# Nanobody variants against peptidyl-tRNA hydrolase

The nanobody covers a surface of peptidyl-tRNA hydrolase made up of a largely acidic helix, a neighbouring strand with exposed backbone, part of a second helix and nearby loops. All structures and outcomes described here are computed rather than measured, and real binding may differ.

Target sequence: MKQAIVARTDLGMGQGKLAAQVAHAALSAYEDADERTRRAWKGEGQKKVVLKGSGESELFELADAAERAGLPNAVVRDAGHTQLEPGTVTALAVGPGEDDDVDRVTGDLSLY

Starting nanobody sequence: QVQLQESGGGLVQAGGSLRLSCTTSGRFADPLEASWFRQAPGEEREFVGAIQKHSMSKYYADSVKGRFTISRDNAKNTFYLQMNSLKTEDTAVYYCAAWYRPSIIKVPGLPYWGQGTQVTVSS

Numbering is sequential along each chain and follows no antibody scheme. In the starting model, CDR1 and CDR3 lie against the target helix that carries Phe60, Asp64 and Glu67, while CDR2 meets the strand from Val75 to Arg77. Each candidate is made from and compared with the current lead, the best design so far, which is initially the starting sequence.

(1) The first candidate combines H54K and S103V. Binder His54, in CDR2, rests against target Asp32, while Ser103, in CDR3, hydrogen-bonds to target Asp64 through both backbone and side chain and touches Arg68. Probably, the edits leave the binder holding the target far less tightly, according to the model. No reliable bound arrangement emerges. Valine lacks the hydroxyl that serine offers to Asp64, which may matter, but its effect cannot be separated from that of the lysine.

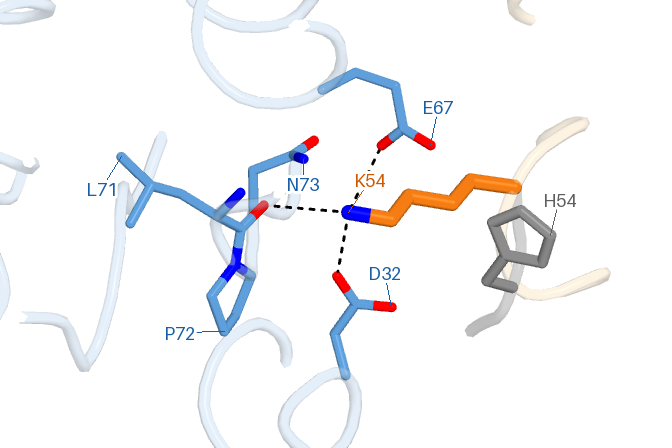
H54K is shown with target Asp32, Glu67 and Asn73, with the old side chain in gray, the new one in orange and target residues in blue. Dashes in these pictures mark polar contacts in a single prediction; the discussion ignores those that don't recur across predictions.

(2) This candidate carries S57R in CDR2 and G109V in CDR3. Binder Ser57 only grazes target Ser28, and Gly109 makes a backbone hydrogen bond to the target's own Ser57. When binding is assessed, the variant is predicted to bind far more strongly than the current lead, and both edits are carried forward. Arg57 hydrogen-bonds to the backbone of target Ser28 and Asn73 and lies against Ser28 and Ala74, while Val109 settles onto target Phe60, Glu61 and Asp64. Elsewhere, binder Leu32 loses contact with target Glu67, and target Asp64 loses its contact with binder Pro102 and its backbone hydrogen bond with Ser103. The larger side chains plausibly cover surface that serine and glycine cannot reach, although neither edit can be credited alone.

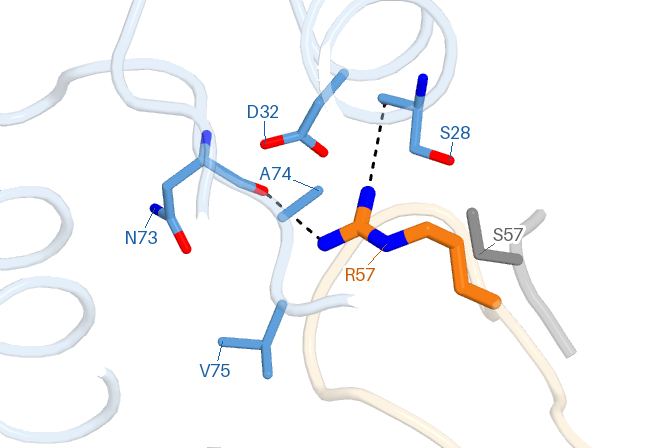
S57R is shown with target Ser28, Asn73 and Ala74.

(3) The edits here are E33D and Y59H. Binder Glu33, in CDR1, lies against target Phe60 and forms a salt bridge with Arg77. Tyr59, in CDR2, hydrogen-bonds to the backbone of target Val75 and covers Val76 and Arg77. Per the model, the pair probably lowers affinity sharply, and the lead is unchanged. The binder cannot be placed with confidence. Both replacements are chemically related to the originals but shorter, so they may fail to reach the strand.

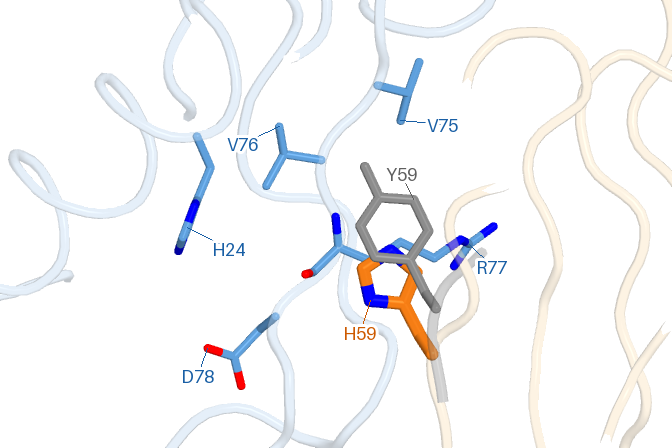
Y59H is shown beside target Val75, Val76 and Arg77.

(4) H54K is paired with V109G. In the current lead, His54 touches target Asp32 and Glu67 and hydrogen-bonds to the latter, and Val109 sits on the acidic helix at Phe60, Glu61 and Asp64. In this variant, predicted recognition of the target is much poorer. Its contacts cannot be assigned. Glycine removes the side chain that covers the helix, a plausible cost, but the lysine may also contribute.

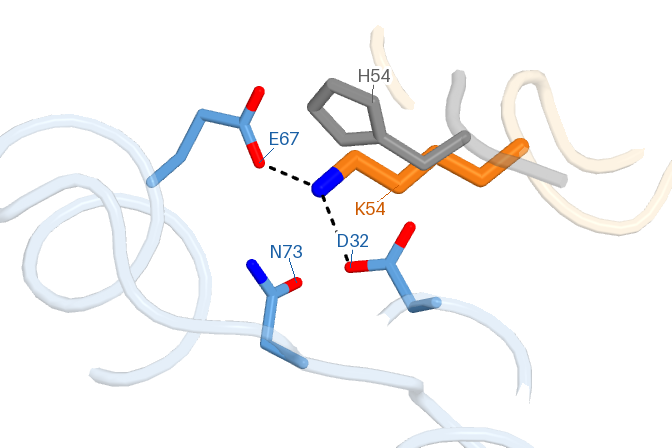
H54K is shown with target Asp32, Glu67 and Asn73.

(5) This candidate combines Y59V with P108Y. Binder Tyr59 lies along the target strand, bonded to the Val75 backbone, whereas Pro108, in CDR3, just brushes target Glu61. The variant shows greatly reduced binding in the prediction. No dependable complex is obtained. Valine has neither the reach nor the hydroxyl of tyrosine, and replacing proline may also loosen CDR3, so either edit could be responsible.

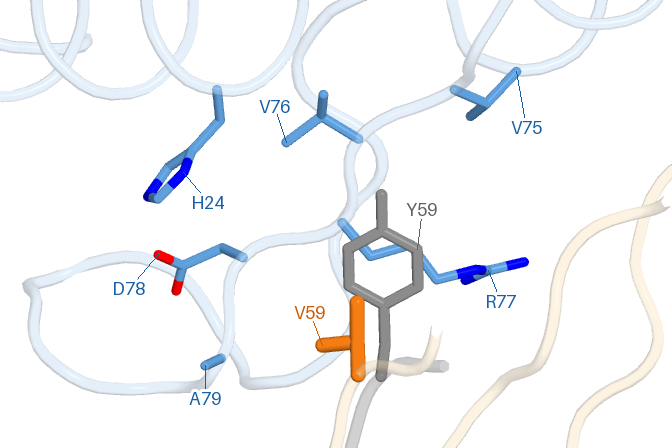
Y59V is shown with target Val75, Val76, Arg77 and Asp78.

(6) Q52E and H54K both fall in CDR2. Binder Gln52 touches target Val75 and hydrogen-bonds to its backbone, and His54 contacts target Asp32 and Glu67. The sequence containing these edits is expected to bind far more loosely. Its position on the target is uncertain. Glutamate cannot donate a hydrogen bond as the glutamine amide can, and it brings negative charge to an acidic surface. Lysine at position 54 again accompanies a large loss despite the nearby acids, though never as a lone edit.

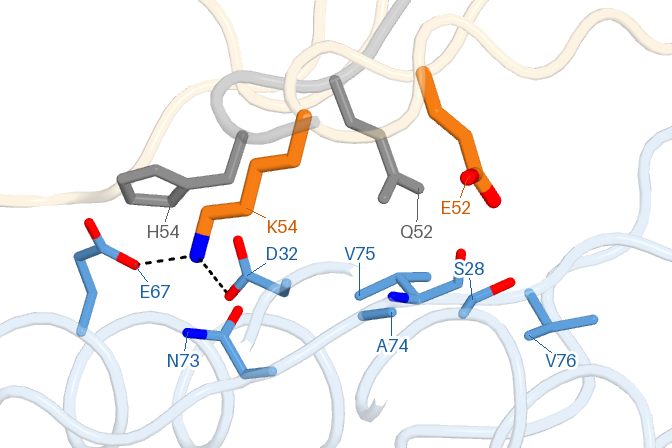
H54K and Q52E are shown with target Asp32, Glu67 and Val75.

(7) The next edits are Q52I and W99Y. Binder Gln52 bonds to the target strand at Val75, and Trp99, in CDR3, now rests on target Glu56, Ser57 and Phe60. The edits probably leave the binder much less tightly bound, by the model's estimate. The new contacts are unresolved. An isoleucine side chain cannot hydrogen-bond and tyrosine offers a smaller ring surface than tryptophan, so the hold on both strand and helix may suffer.

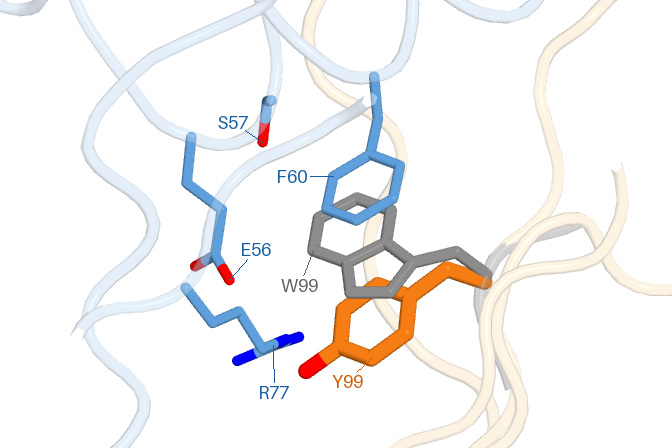
W99Y is shown with target Glu56, Ser57, Phe60 and Arg77, with the variant laid onto its parent's pose.

(8) This candidate carries K53L and W99S. Binder Lys53, in CDR2, forms a salt bridge with target Glu67, and Trp99 covers the other end of the same helix, around Phe60. Assessed for binding, the variant is computed to be far weaker than the current lead. The model settles on no clear arrangement. Losing a complementary charge together with a large aromatic surface is a likely cause, with the share of each unknown.

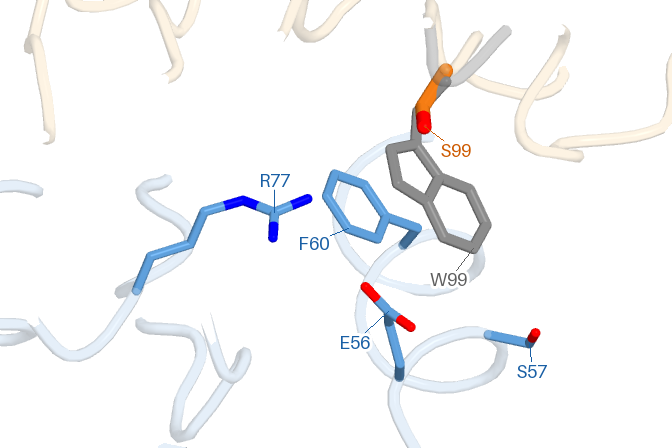
W99S is shown with target Glu56, Ser57 and Phe60, with the variant superimposed on its parent's pose.

(9) Y100T is a single edit in CDR3, where binder Tyr100 makes no persistent contact with the target. Per the model, Y100T probably boosts affinity, and the candidate becomes the current lead. Thr100 makes no lasting contact either. Binder His54 stops packing against target Glu67 but keeps its hydrogen bond, and Arg57 lets go of target Ser28. These contacts do not explain the gain, although an indirect effect on the shape of CDR3 is possible.

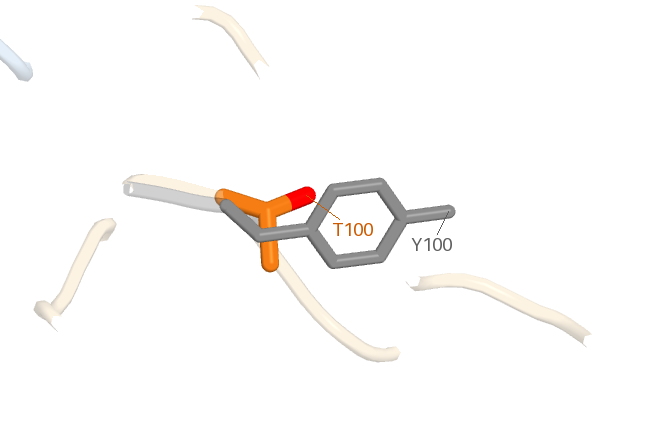
Y100T is shown with no target residue close enough to be drawn.

(10) Q52N shortens by one methylene the binder side chain that touches target Val75 and bonds to its backbone. In the Q52N variant, modelled recognition is far poorer, so glutamine stays. Asn52 scarcely reaches Val75 and the hydrogen bond is absent, while binder Glu44 comes near the like-charged target Glu85. Because the amide is retained and the edit stands alone, the result suggests that side-chain length is critical here.

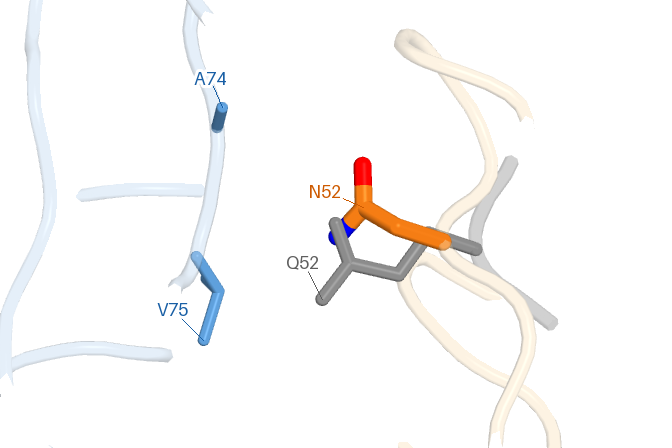
Q52N is shown with target Ala74 and Val75.

(11) E33S is combined with P111Y. Binder Glu33 touches target Phe60 and pairs with Arg77, whereas Pro111, in CDR3, has no consistent target contact. The variant shows greatly reduced predicted binding. Its interface cannot be described with confidence. Serine cannot form the salt bridge, which may account for the loss, but a change in loop shape from replacing the proline is also possible.

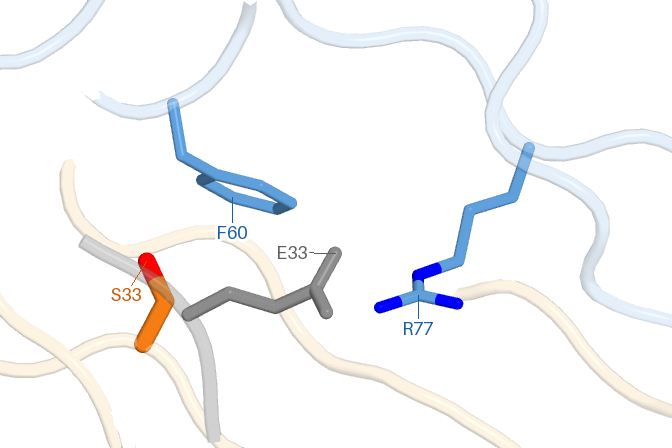
E33S is shown with target Phe60 and Arg77, with the variant laid onto its parent's pose.

(12) K53T alone replaces the binder lysine that lies against target Glu67 and forms a salt bridge with it. The sequence containing K53T is predicted to bind more loosely and is not kept. Thr53 has no stable contact with the target. Binder His54 gives up its packing on target Asp32 and trades its hydrogen bond to Glu67 for simple contact, and binder Arg101 loses a salt bridge with target Glu61. Binder Glu44 approaches target Glu85, while Arg57 regains its bond to the target Ser28 backbone. The lysine therefore appears both to supply a useful charge and to help position nearby residues.

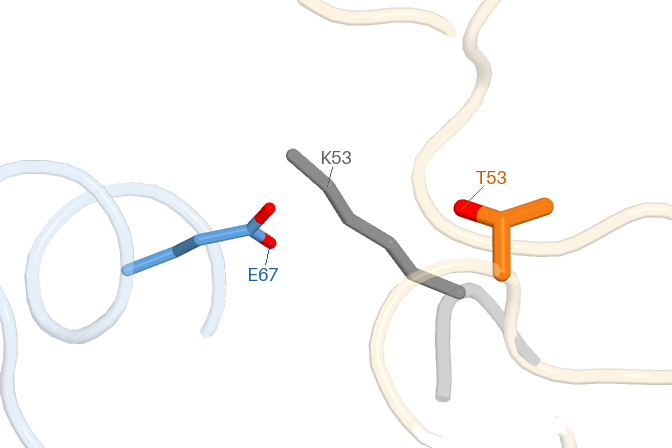
K53T is shown with target Glu67.

(13) This candidate carries Q52D and R57S. Binder Gln52 bonds to the backbone of target Val75, and Arg57 bonds to that of target Asn73 while touching Ala74. In the prediction, the edits probably leave the binder far less tightly attached. No trustworthy placement results. Both new side chains may be too short to reach the strand, in keeping with Q52N, and aspartate also adds negative charge.

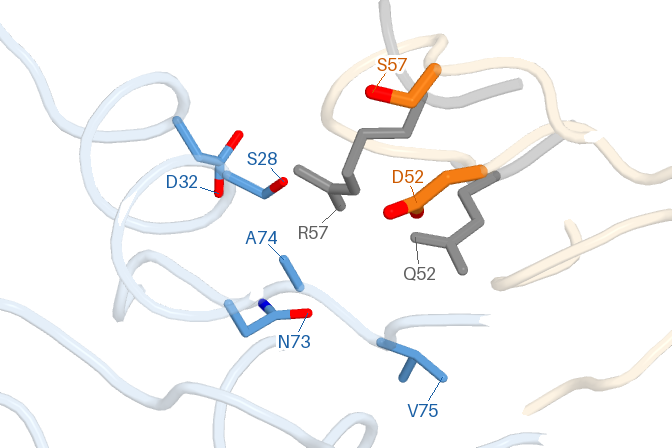
R57S and Q52D are shown with target Asn73, Ala74 and Val75, with the variant superimposed on its parent's pose.

(14) L32N is paired with K53Y. In the current lead, Leu32 of CDR1 nestles against target Phe60, Ala63, Asp64 and Glu67, and binder Lys53 pairs with that same glutamate. On assessment, the variant is expected to bind far less strongly than the lead. Its contacts remain undetermined. Polar asparagine is probably a poor match for the nonpolar patch at Phe60 and Ala63, and tyrosine, like threonine before it, removes the charge facing Glu67.

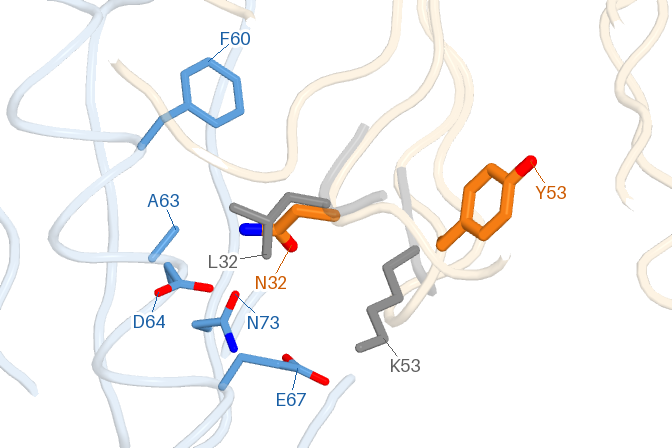
L32N and K53Y are shown with target Phe60, Ala63, Asp64 and Glu67, with the variant laid onto its parent's pose.

(15) Y59E and W99F alter two aromatic binder residues. Tyr59 engages the target strand from Val75 to Arg77, and Trp99 covers target Glu56, Ser57 and Phe60. Per the model, the edits probably lower affinity by a wide margin. The bound geometry is uncertain. Glutamate lacks the tyrosine ring and hydroxyl, and phenylalanine is smaller than tryptophan, so any attraction between Glu59 and target Arg77 seems insufficient to compensate.

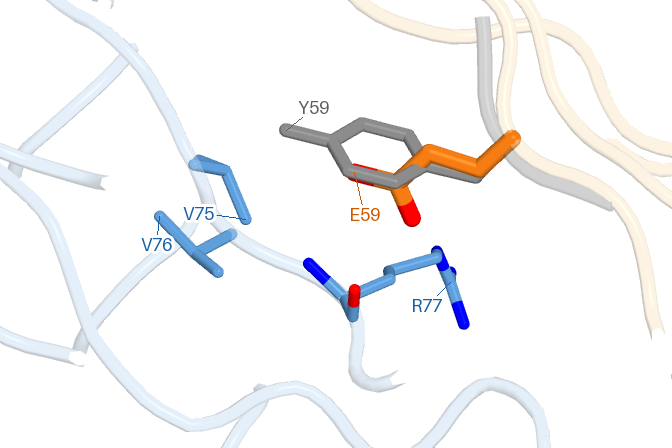
Y59E is shown with target Val75, Val76 and Arg77, with the variant superimposed on its parent's pose.

(16) L32T and E33Y change adjacent CDR1 residues. Binder Leu32 sits on the acidic helix around target Phe60 and Ala63, and Glu33 touches Phe60 and pairs with target Arg77. In this variant, computed recognition of the target is much poorer. The model gives no firm picture of the interface. Threonine may cover less of the helix, and tyrosine puts a bulky neutral ring in place of a salt-bridging group, but the effects cannot be separated.

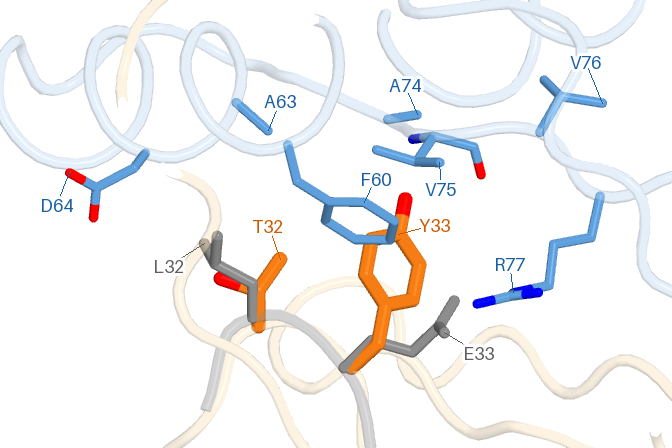
L32T and E33Y are shown with target Phe60, Ala63, Asp64 and Arg77, with the variant laid onto its parent's pose.

The best design overall is candidate 9, which carries S57R, Y100T and G109V. It is predicted to bind far better than the starting nanobody, and its interface is modelled with moderate confidence.

Final nanobody sequence: QVQLQESGGGLVQAGGSLRLSCTTSGRFADPLEASWFRQAPGEEREFVGAIQKHSMRKYYADSVKGRFTISRDNAKNTFYLQMNSLKTEDTAVYYCAAWTRPSIIKVPVLPYWGQGTQVTVSS

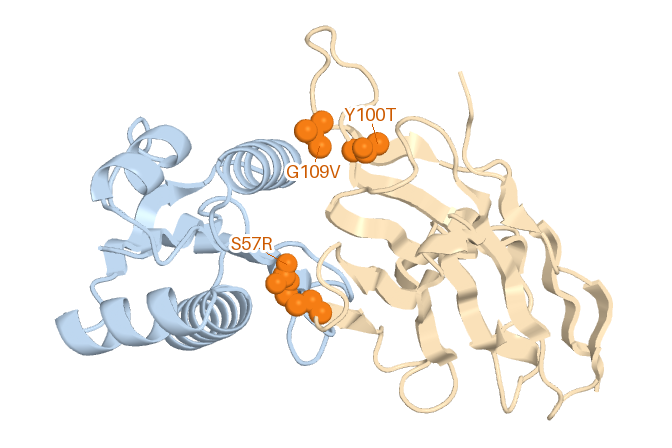
The whole final complex is shown with the target in pale blue, the binder in pale orange and the side chains that differ from the start as orange spheres.

Along the target strand, the predictions favor side chains long enough to hydrogen-bond to the exposed backbone. Binder Gln52 and Tyr59 reach target Val75, and binder Arg57 reaches target Asn73. The evidence is clearest at position 52, where even shortening the amide side chain carries a large predicted cost. In the framework, the untested Phe47 lies against target Arg77, Pro86 and Gly87, and Asp62, also untested, bonds to target His81.

On the acidic helix, the predictions favor nonpolar bulk around target Phe60, supplied by binder Leu32, Trp99 and Val109, with complementary polar groups at the edges. Binder Lys53 pairs with target Glu67, Arg101 with target Glu61 and Asp64, and Glu33 with target Arg77 on the adjoining strand, while His54 hydrogen-bonds to target Asp32 and Glu67. Threonine is preferred to tyrosine at binder position 100, despite making no steady contact. The predictions disfavor shortening the residues that bond to the strand, removing the salt bridges, shrinking the nonpolar side chains and placing lysine at position 54. Only positions 52, 53 and 100 are tested by single edits, so the other preferences are less certain.